The target is the CheY-specific phosphatase CheX from Rhodospirillaceae.

Target sequence: MPLSTLMSSILRRTRRILLATAAINIDAVERFDGDVSALDLHDITAVGGFGEPIGVRAAFSFDNSLLRALYGRFTADIPVPRGQEDLFCRDTAAEIANMILGTSSGDFPEVGRSIAMTPVIVLTEDRHIDRRHHAVFGTMRVRAPSGRLDVHLLRPRELFDNRLNQLVV

Starting minibinder sequence: MSFLEIIEEAFAKAFKGNPKEFRKGMILFRYLRRKIREGEYTKKEKDIFLELKKKLKKFFGDNYDYFYNRFN

In silico complex, binder last:
């Protein structure tokens, strides 16, 4: 499967989910193909993915100002219990990632109907991806008025053909 | 209105296809699930969680396992 097809699906669903759930329009998107030794993550990163046969993890890394804006719109009418604000903020990141990946899985009808998804976990203290053991083979930097979201696609190197810029199935 | 009533109302609206109420319901569902995992829940909270889980499973069908069963 071409990397560009997967990246386009995830971007389309990111754009739709941010608009539909939070009234946030995307100002710009930059796409990078690349293999770097490390990537810096923003303050909160939600990591999920697709199981076999796709076998791709996606790291949704939110800067603080964007995530706070999303959290505010997700919880506007909810009396968030005192002391739970950070947990609800992390829940917001996780649910956004879950919705994007879940709706993106439907864009691959020959594969998407049977694709298992991995649980979304939230990282708050890990600020780097060490690519010596995994390939980060695609990055999308999504900019909105309130901040930036970086989406990184991860897979073991042997499952990606660099010459054809595609996932090996 | 109590916190549990807010959860129940949000899920009722979500089943009518209101995306705004649906995302509110999912945040509240995640909160209730966390209380159950941590062992800090009432019998009423457990009963509501199980009933909402049944409704979500019915609503999403095969997709439920993709979205929510893996958060257990």
């Amino acid at each position: 499967m071409p990397l560009s097809t997967l990246m386009s699906s995830i971007l389309r669903r990111t754009r739709r989910i941010l608009l539909a759930t939070a009234a946030i329009n995307i100002d710009a998107v930059e796409r990078f193909d690349g293999d770097v030794s490390a990537l810096d993550l923003h303050d909160i990163t939600a990591v999920g993915g697709f199981g076999e046969p796709i076998g791709v993890r996606a790291a949704f890394s939110f800067d603080n100002s964007l995530l706070r804006a999303l959290y505010g719109r997700f919880t506007a009418d909810i009396p968030v219990p005192r002391g739970q604000e950070d947990l609800f903020c992390r829940d917001t990141a996780a649910e956004i990632a879950n919705m994007i990946l879940g709706t993106s899985s439907g864009d691959f009808p020959e594969v998407g109907r049977s694709i298992a998804m991995t649980p979304v976990i939230v990282l708050t203290e890990d600020r780097h991806i060490d690519r010596r053991h995994h390939a980060v083979f695609g990055t999308m930097r999504v900019r909105a008025p309130s901040g930036r979201l970086d989406v990184h696609l991860l897979r073991p190197r042997e499952l990606f053909d660099n010459r054809l810029n595609q996932l090996v199935v | 209105m109590s916190f549990l009533e807010i959860i129940e109302e949000a899920f009722a609206k979500a089943f009518k296809g209101n995306p705004k109420e649906f995302r509110k319901g999912m945040i509240l569902f995640r909160y209730l699930r966390r209380k159950i995992r941590e062992g800090e829940y009432t019998k009423k909270e457990k009963d509501i969680f199980l009933e909402l889980k049944k409704k979500l499973k019915k609503f999403f069908g095969d997709n439920y396992d993709y979205f929510y069963n893996r958060f257990n």

All structures and binding outcomes described here are computed predictions, and none has been measured.

Trial 1 applies M26→R/Y68→L/F71→H to the starting design, which serves as the current lead and cannot be placed reliably on the target. Binder M26 lies in helix 2, and the other two residues lie in the C-terminal loop. The short version for these changes: likely worse binding. The variant cannot be placed either, so no contacts explain the result.

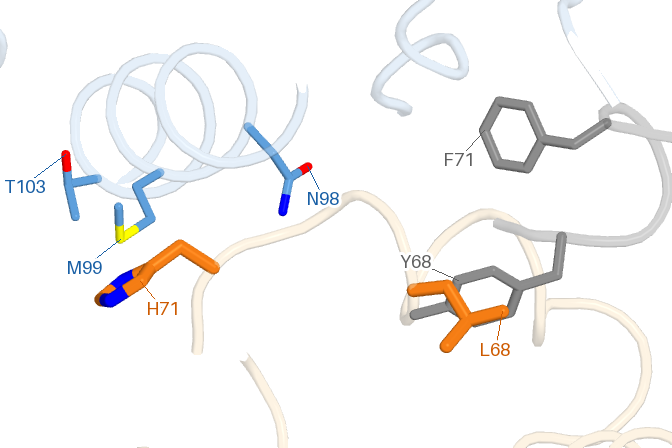
Binder changes F71→H/Y68→L with target N98, M99 and T103, the old binder overlaid on the new pose (old side chains gray, new ones orange, target residues blue). Only one of the repeated predictions is pictured each time, with dashes for its possible hydrogen bonds; the text counts only contacts that most of the models share.

Trial 2 makes K24→F/Y68→L/R70→F, replacing a helix 2 lysine and two loop residues whose contacts are unknown. Compared with the current lead, this binder shows a predicted loss of affinity. Its position remains uncertain despite the added hydrophobic surface.

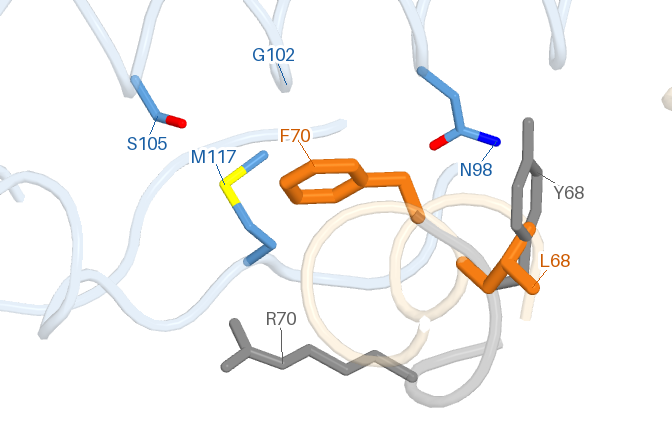
Binder changes R70→F/Y68→L with target N98, G102, S105 and M117, the old binder overlaid on the new pose.

Trial 3 introduces K24→Y/M26→N/R34→F, all at helix 2 positions without established partners. Per the model, binding moves downward. Two positive charges are removed, but without a dependable structure their role cannot be judged.

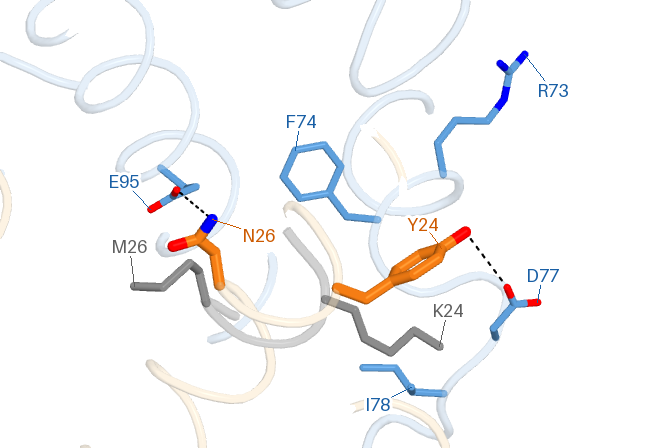
Binder changes K24→Y/M26→N with target R73, F74, D77, I78 and E95.

Trial 4 tests F3→Y/R30→H/Y31→N, one change in helix 1 and two in helix 2, again with no known prior contacts. Upon these changes, the complex is predicted to form less readily. No trustworthy binding mode emerges to show why.

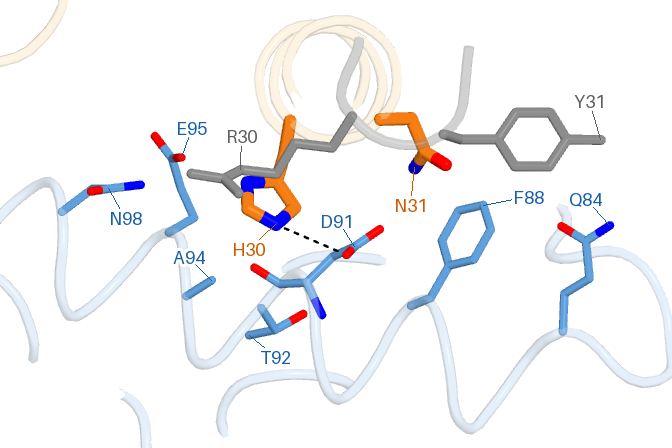
Binder changes R30→H/Y31→N with target residues including Q84, F88, D91 and E95.

Trial 5 replaces three arginines of undetermined role, two in helix 2 and one in the loop, through R23→K/R30→L/R70→M. The computed consequence is that binding worsens. The geometry is still unresolved, and the starting design remains the current lead.

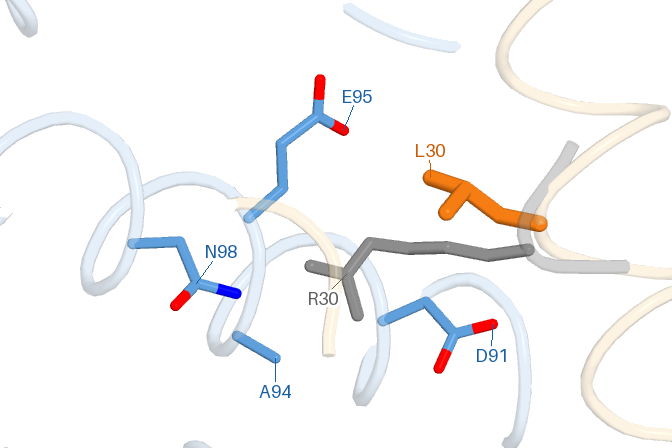
Binder change R30→L with target D91, A94, E95 and N98.

Trial 6 makes the single change I27→L in helix 2, where the isoleucine has no assigned contacts. The short version: likely no change in binding. The variant does adopt a well-defined pose, with L27 against target F74, I78, F88 and D91. Leucine appears compatible with this largely hydrophobic patch, but the change is not carried forward.

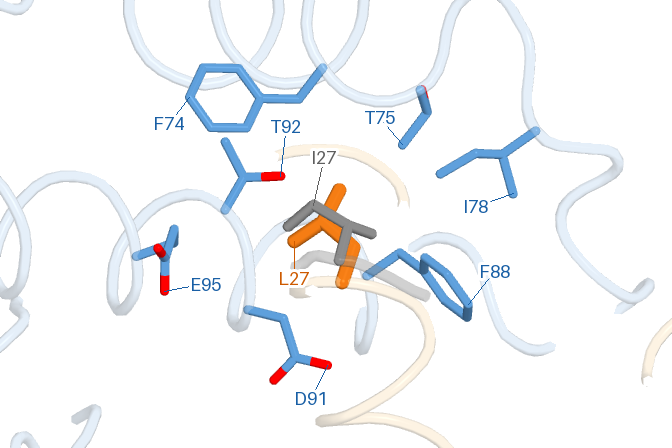
Binder change I27→L with target residues including F74, I78, F88 and D91.

Trial 7 tests K24→L alone, at a helix 2 lysine whose partners are undefined. Relative to the current lead, the binder shows a loss of predicted affinity, and it has no reliable pose. Phenylalanine, tyrosine and leucine here have all accompanied losses, suggesting that the lysine is useful.

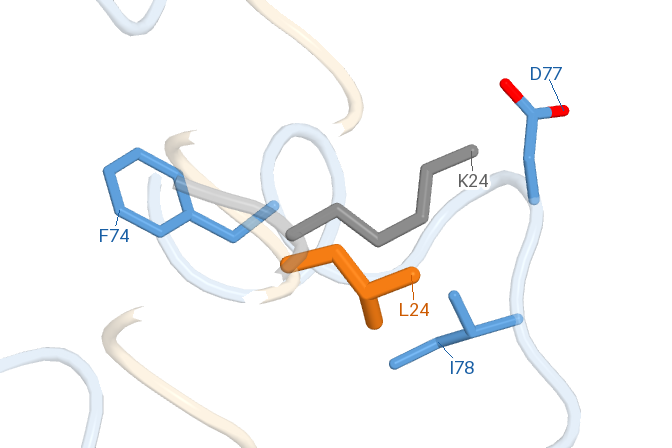
Binder change K24→L with target F74, D77 and I78.

Trial 8 combines R23→H/F71→Q, in helix 2 and the loop respectively, neither with known contacts. Modelled binding moves upward, and the variant becomes the current lead. The binder now has a defined pose, with H23 against target T21, F74 and M99, while Q71 makes no persistent contact. The compact histidine ring may fit this surface better than arginine, although the two changes are not tested separately.

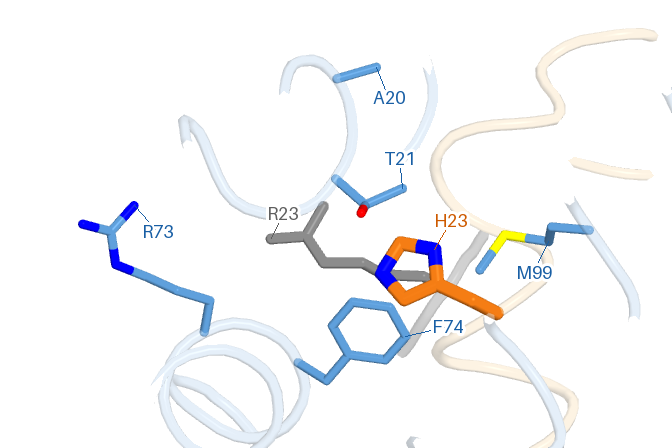
Binder change R23→H with target A20, T21, R73, F74 and M99.

Trial 9 makes H23→R/R30→Y/R70→N. In the current lead, H23 meets target T21, F74 and M99, helix 2 residue R30 lies against target D91 and forms a salt bridge with E95, and loop residue R70 grazes target P119 and V120. The complex is predicted to form far less readily. The defined pose disappears, plausibly because the histidine packing and the salt bridge are removed together.

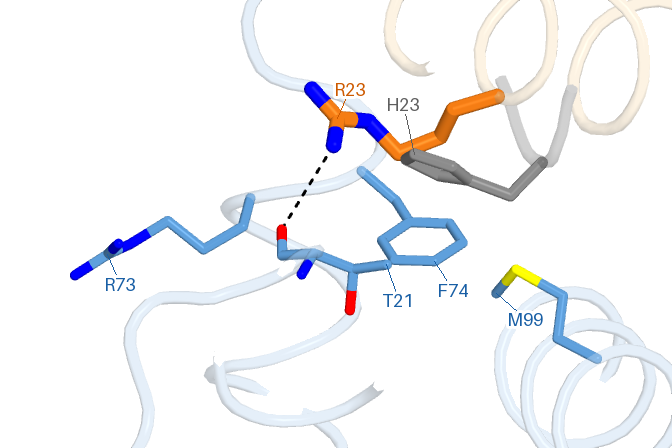
Binder change H23→R with target T21, R73, F74 and M99.

Trial 10 introduces F3→V/I6→F/Y68→S. In helix 1, I6 touches target P79, whereas F3, like loop residue Y68, has no stable partner. Predicted binding improves greatly, and all three changes are kept. The pose shifts, with V3 reaching target P79, F6 covering target I78 and P79, and S68 remaining unengaged. Binder H23 trades its contact with target F74 for a hydrogen bond to E95. Binder K24 now meets target F74, and binder I27 takes over from M26 against target E95. The larger ring at position 6 may cover the hydrophobic target loop better, but its contribution is not isolated.

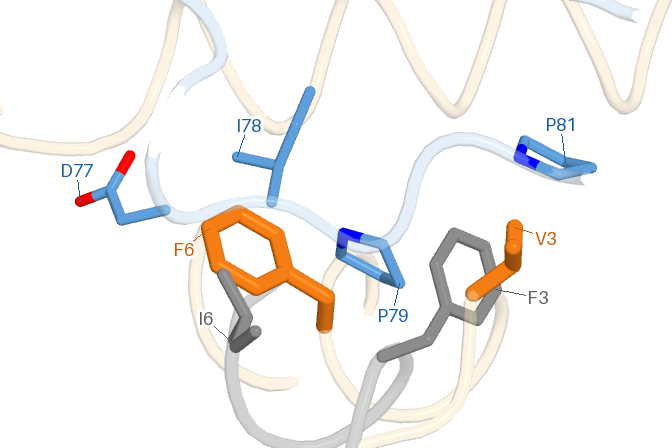
Binder changes I6→F/F3→V with target D77, I78, P79 and P81.

Trial 11 tests I27→L/L28→M/Y66→P. In helix 2, I27 contacts target F74, F88, D91, T92 and E95, and L28 contacts target I78, P79 and F88. Loop residue Y66 lies along target M117, T118 and P119. The short version: likely better binding, and this becomes the current lead. L27 keeps those partners except T92, M28 keeps P79 and F88, and P66 disengages. In the shifted pose, binder R30 gains a salt bridge to target D91 and binder M26 returns to target E95. Binder V3 leaves target P79, and binder D65 loses a backbone hydrogen bond with target N98. Because I27→L alone was neutral earlier, the gain may reflect a collective reseating of helix 2.

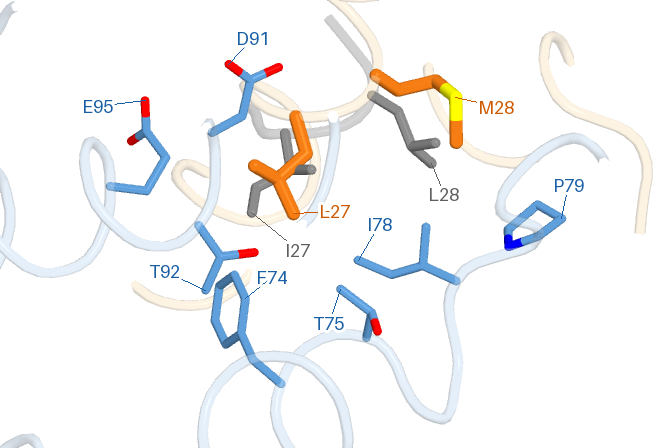
Binder changes I27→L/L28→M with target residues including F74, I78, P79, D91 and E95.

Trial 12 makes P19→L/F67→Y, at helix 2 and loop positions that lack lasting target contacts. Compared with the current lead, the binder shows a predicted gain in affinity, and both changes are retained. L19 touches target M99, while Y67 rests on target E95 and hydrogen-bonds to E95 and N98. The tyrosine hydroxyl offers polar interactions unavailable to phenylalanine, though either change could account for the gain.

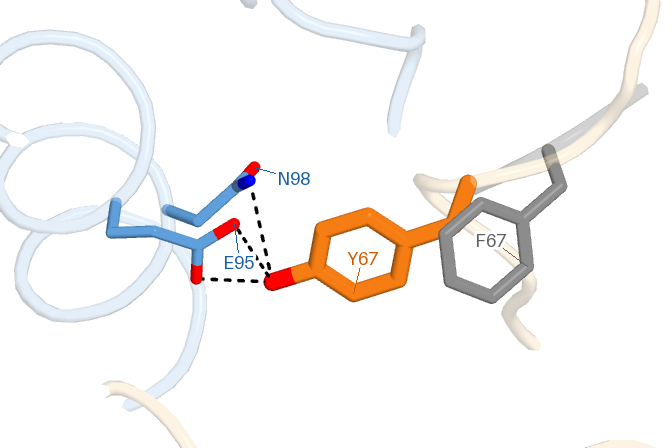
Binder change F67→Y with target E95 and N98.

Trial 13 introduces D65→I at a loop aspartate that no longer engages the target. Per the model, binding moves upward, making this the current lead. I65 settles against target M117, and as the pose adjusts, binder Y67 meets target G102 and T103. Binder L19 and Y64 release target M99 and M117 respectively, and binder K20 loses a hydrogen bond to the backbone of target A20. A hydrophobic side chain probably suits the methionine better than a carboxylate does.

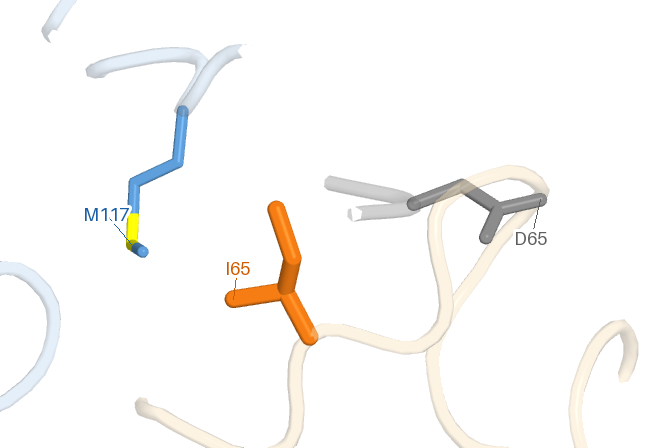
Binder change D65→I with target M117, the old binder overlaid on the new pose.

Trial 14 tests M26→L, where the helix 2 methionine lies against target E95. Upon this change, the complex is expected to form far less readily. L26 still touches E95, but the binder moves: K20 regains the backbone of target A20, M28 reaches target I78, and I65 loses target M117. The local contact does not explain the drop. Branched leucine may be unable to support the orientation that flexible methionine allows.

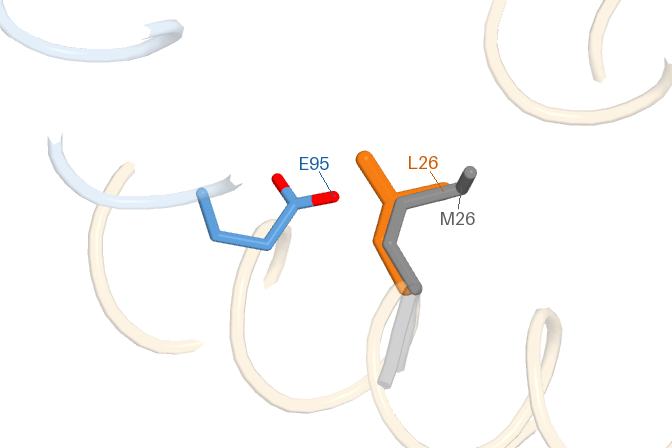
Binder change M26→L with target E95.

Trial 15 makes K24→R/R34→L in helix 2. K24 lies across target F74 and I78 and pairs with D77, while R34 touches target L87 and pairs with D91. The computed consequence is that binding worsens sharply, and the binder can no longer be placed with confidence. Leucine cannot preserve the salt bridge to D91, and arginine may fit poorly in the lysine's place, so either change could be responsible.

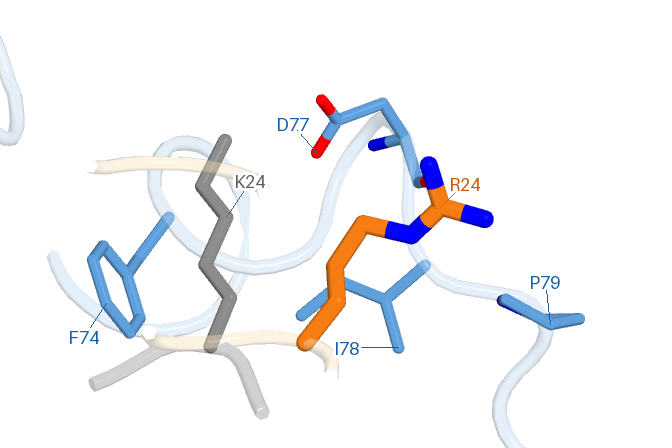
Binder change K24→R with target F74, D77, I78 and P79, the variant overlaid on the earlier design's pose.

Trial 16 introduces R30→H/Q71→S. Helix 2 residue R30 forms salt bridges with target D91 and E95, whereas loop residue Q71 has no regular partner. The short version: likely much worse binding. H30 manages only a hydrogen bond to target E95, and S71 brushes target R90. The pose shifts, separating binder H23, I65 and Y67 from target N98, M117 and T103 respectively. A shorter, mostly neutral histidine probably cannot replace arginine between the two acids, although the change is not tested alone.

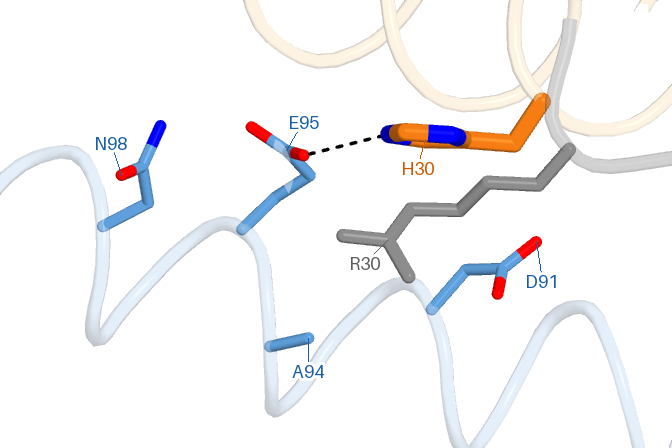
Binder change R30→H with target D91, A94, E95 and N98.

Trial 17 tests M1→V/N69→L. The N-terminal M1 makes glancing contact with target P79, and loop residue N69 rests against target R113. Relative to the current lead, the binder shows a large loss of predicted affinity. Neither new residue holds a contact, and the altered pose takes binder Y67 off target G102 and T103. The polar asparagine may help position the loop, though an effect of M1→V cannot be excluded.

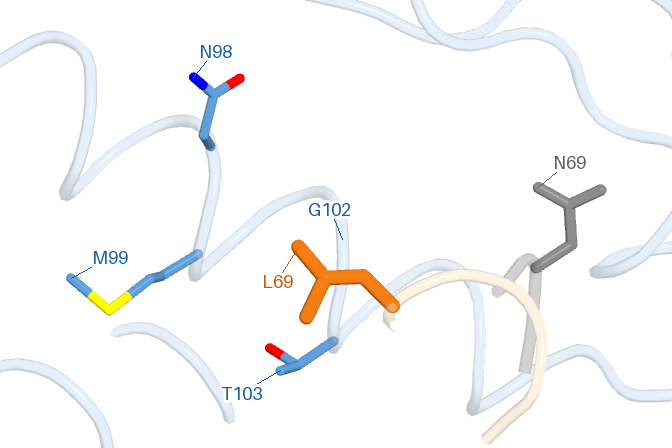
Binder change N69→L with target N98, M99, G102 and T103, the old binder overlaid on the new pose.

The best design overall comes from trial 13 and carries F3→V/I6→F/P19→L/R23→H/I27→L/L28→M/D65→I/Y66→P/F67→Y/Y68→S/F71→Q. It is predicted to bind far better than the starting design, with a confidently modelled interface.

Final sequence: MSVLEFIEEAFAKAFKGNLKEFHKGMLMFRYLRRKIREGEYTKKEKDIFLELKKKLKKFFGDNYIPYSNRQN

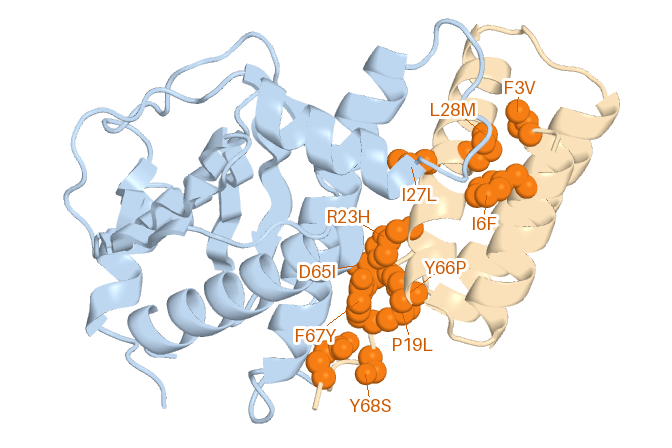
The whole final complex, with the target pale blue, the binder pale orange and side chains that differ from the start shown as orange spheres.

The predictions favor a binder whose helix 2 combines hydrophobic packing with positive charges facing the acidic residues of CheX. Binder L27, M28 and Y31, supported by F6 from helix 1, cover the patch around target F74, I78, P79, P81 and F88. Binder K24 pairs with target D77, binder R30 with target D91 and E95, and binder R34 with target D91. Beside target E95, the favored binder residues are a hydrogen-bonding histidine at 23 and a flexible methionine at 26. In the C-terminal loop, the predictions favor a hydrophobic residue at 65 against target M117, tyrosine at 67 over target G102 and T103, and asparagine at 69 beside target R113.

Single changes support binder K24, M26 and I65 directly, while the other preferences are inferred from contacts and combined changes. The predictions argue against removing the basic side chains at binder positions 24, 30 and 34, restoring arginine at 23, or placing leucine at 26 or 69.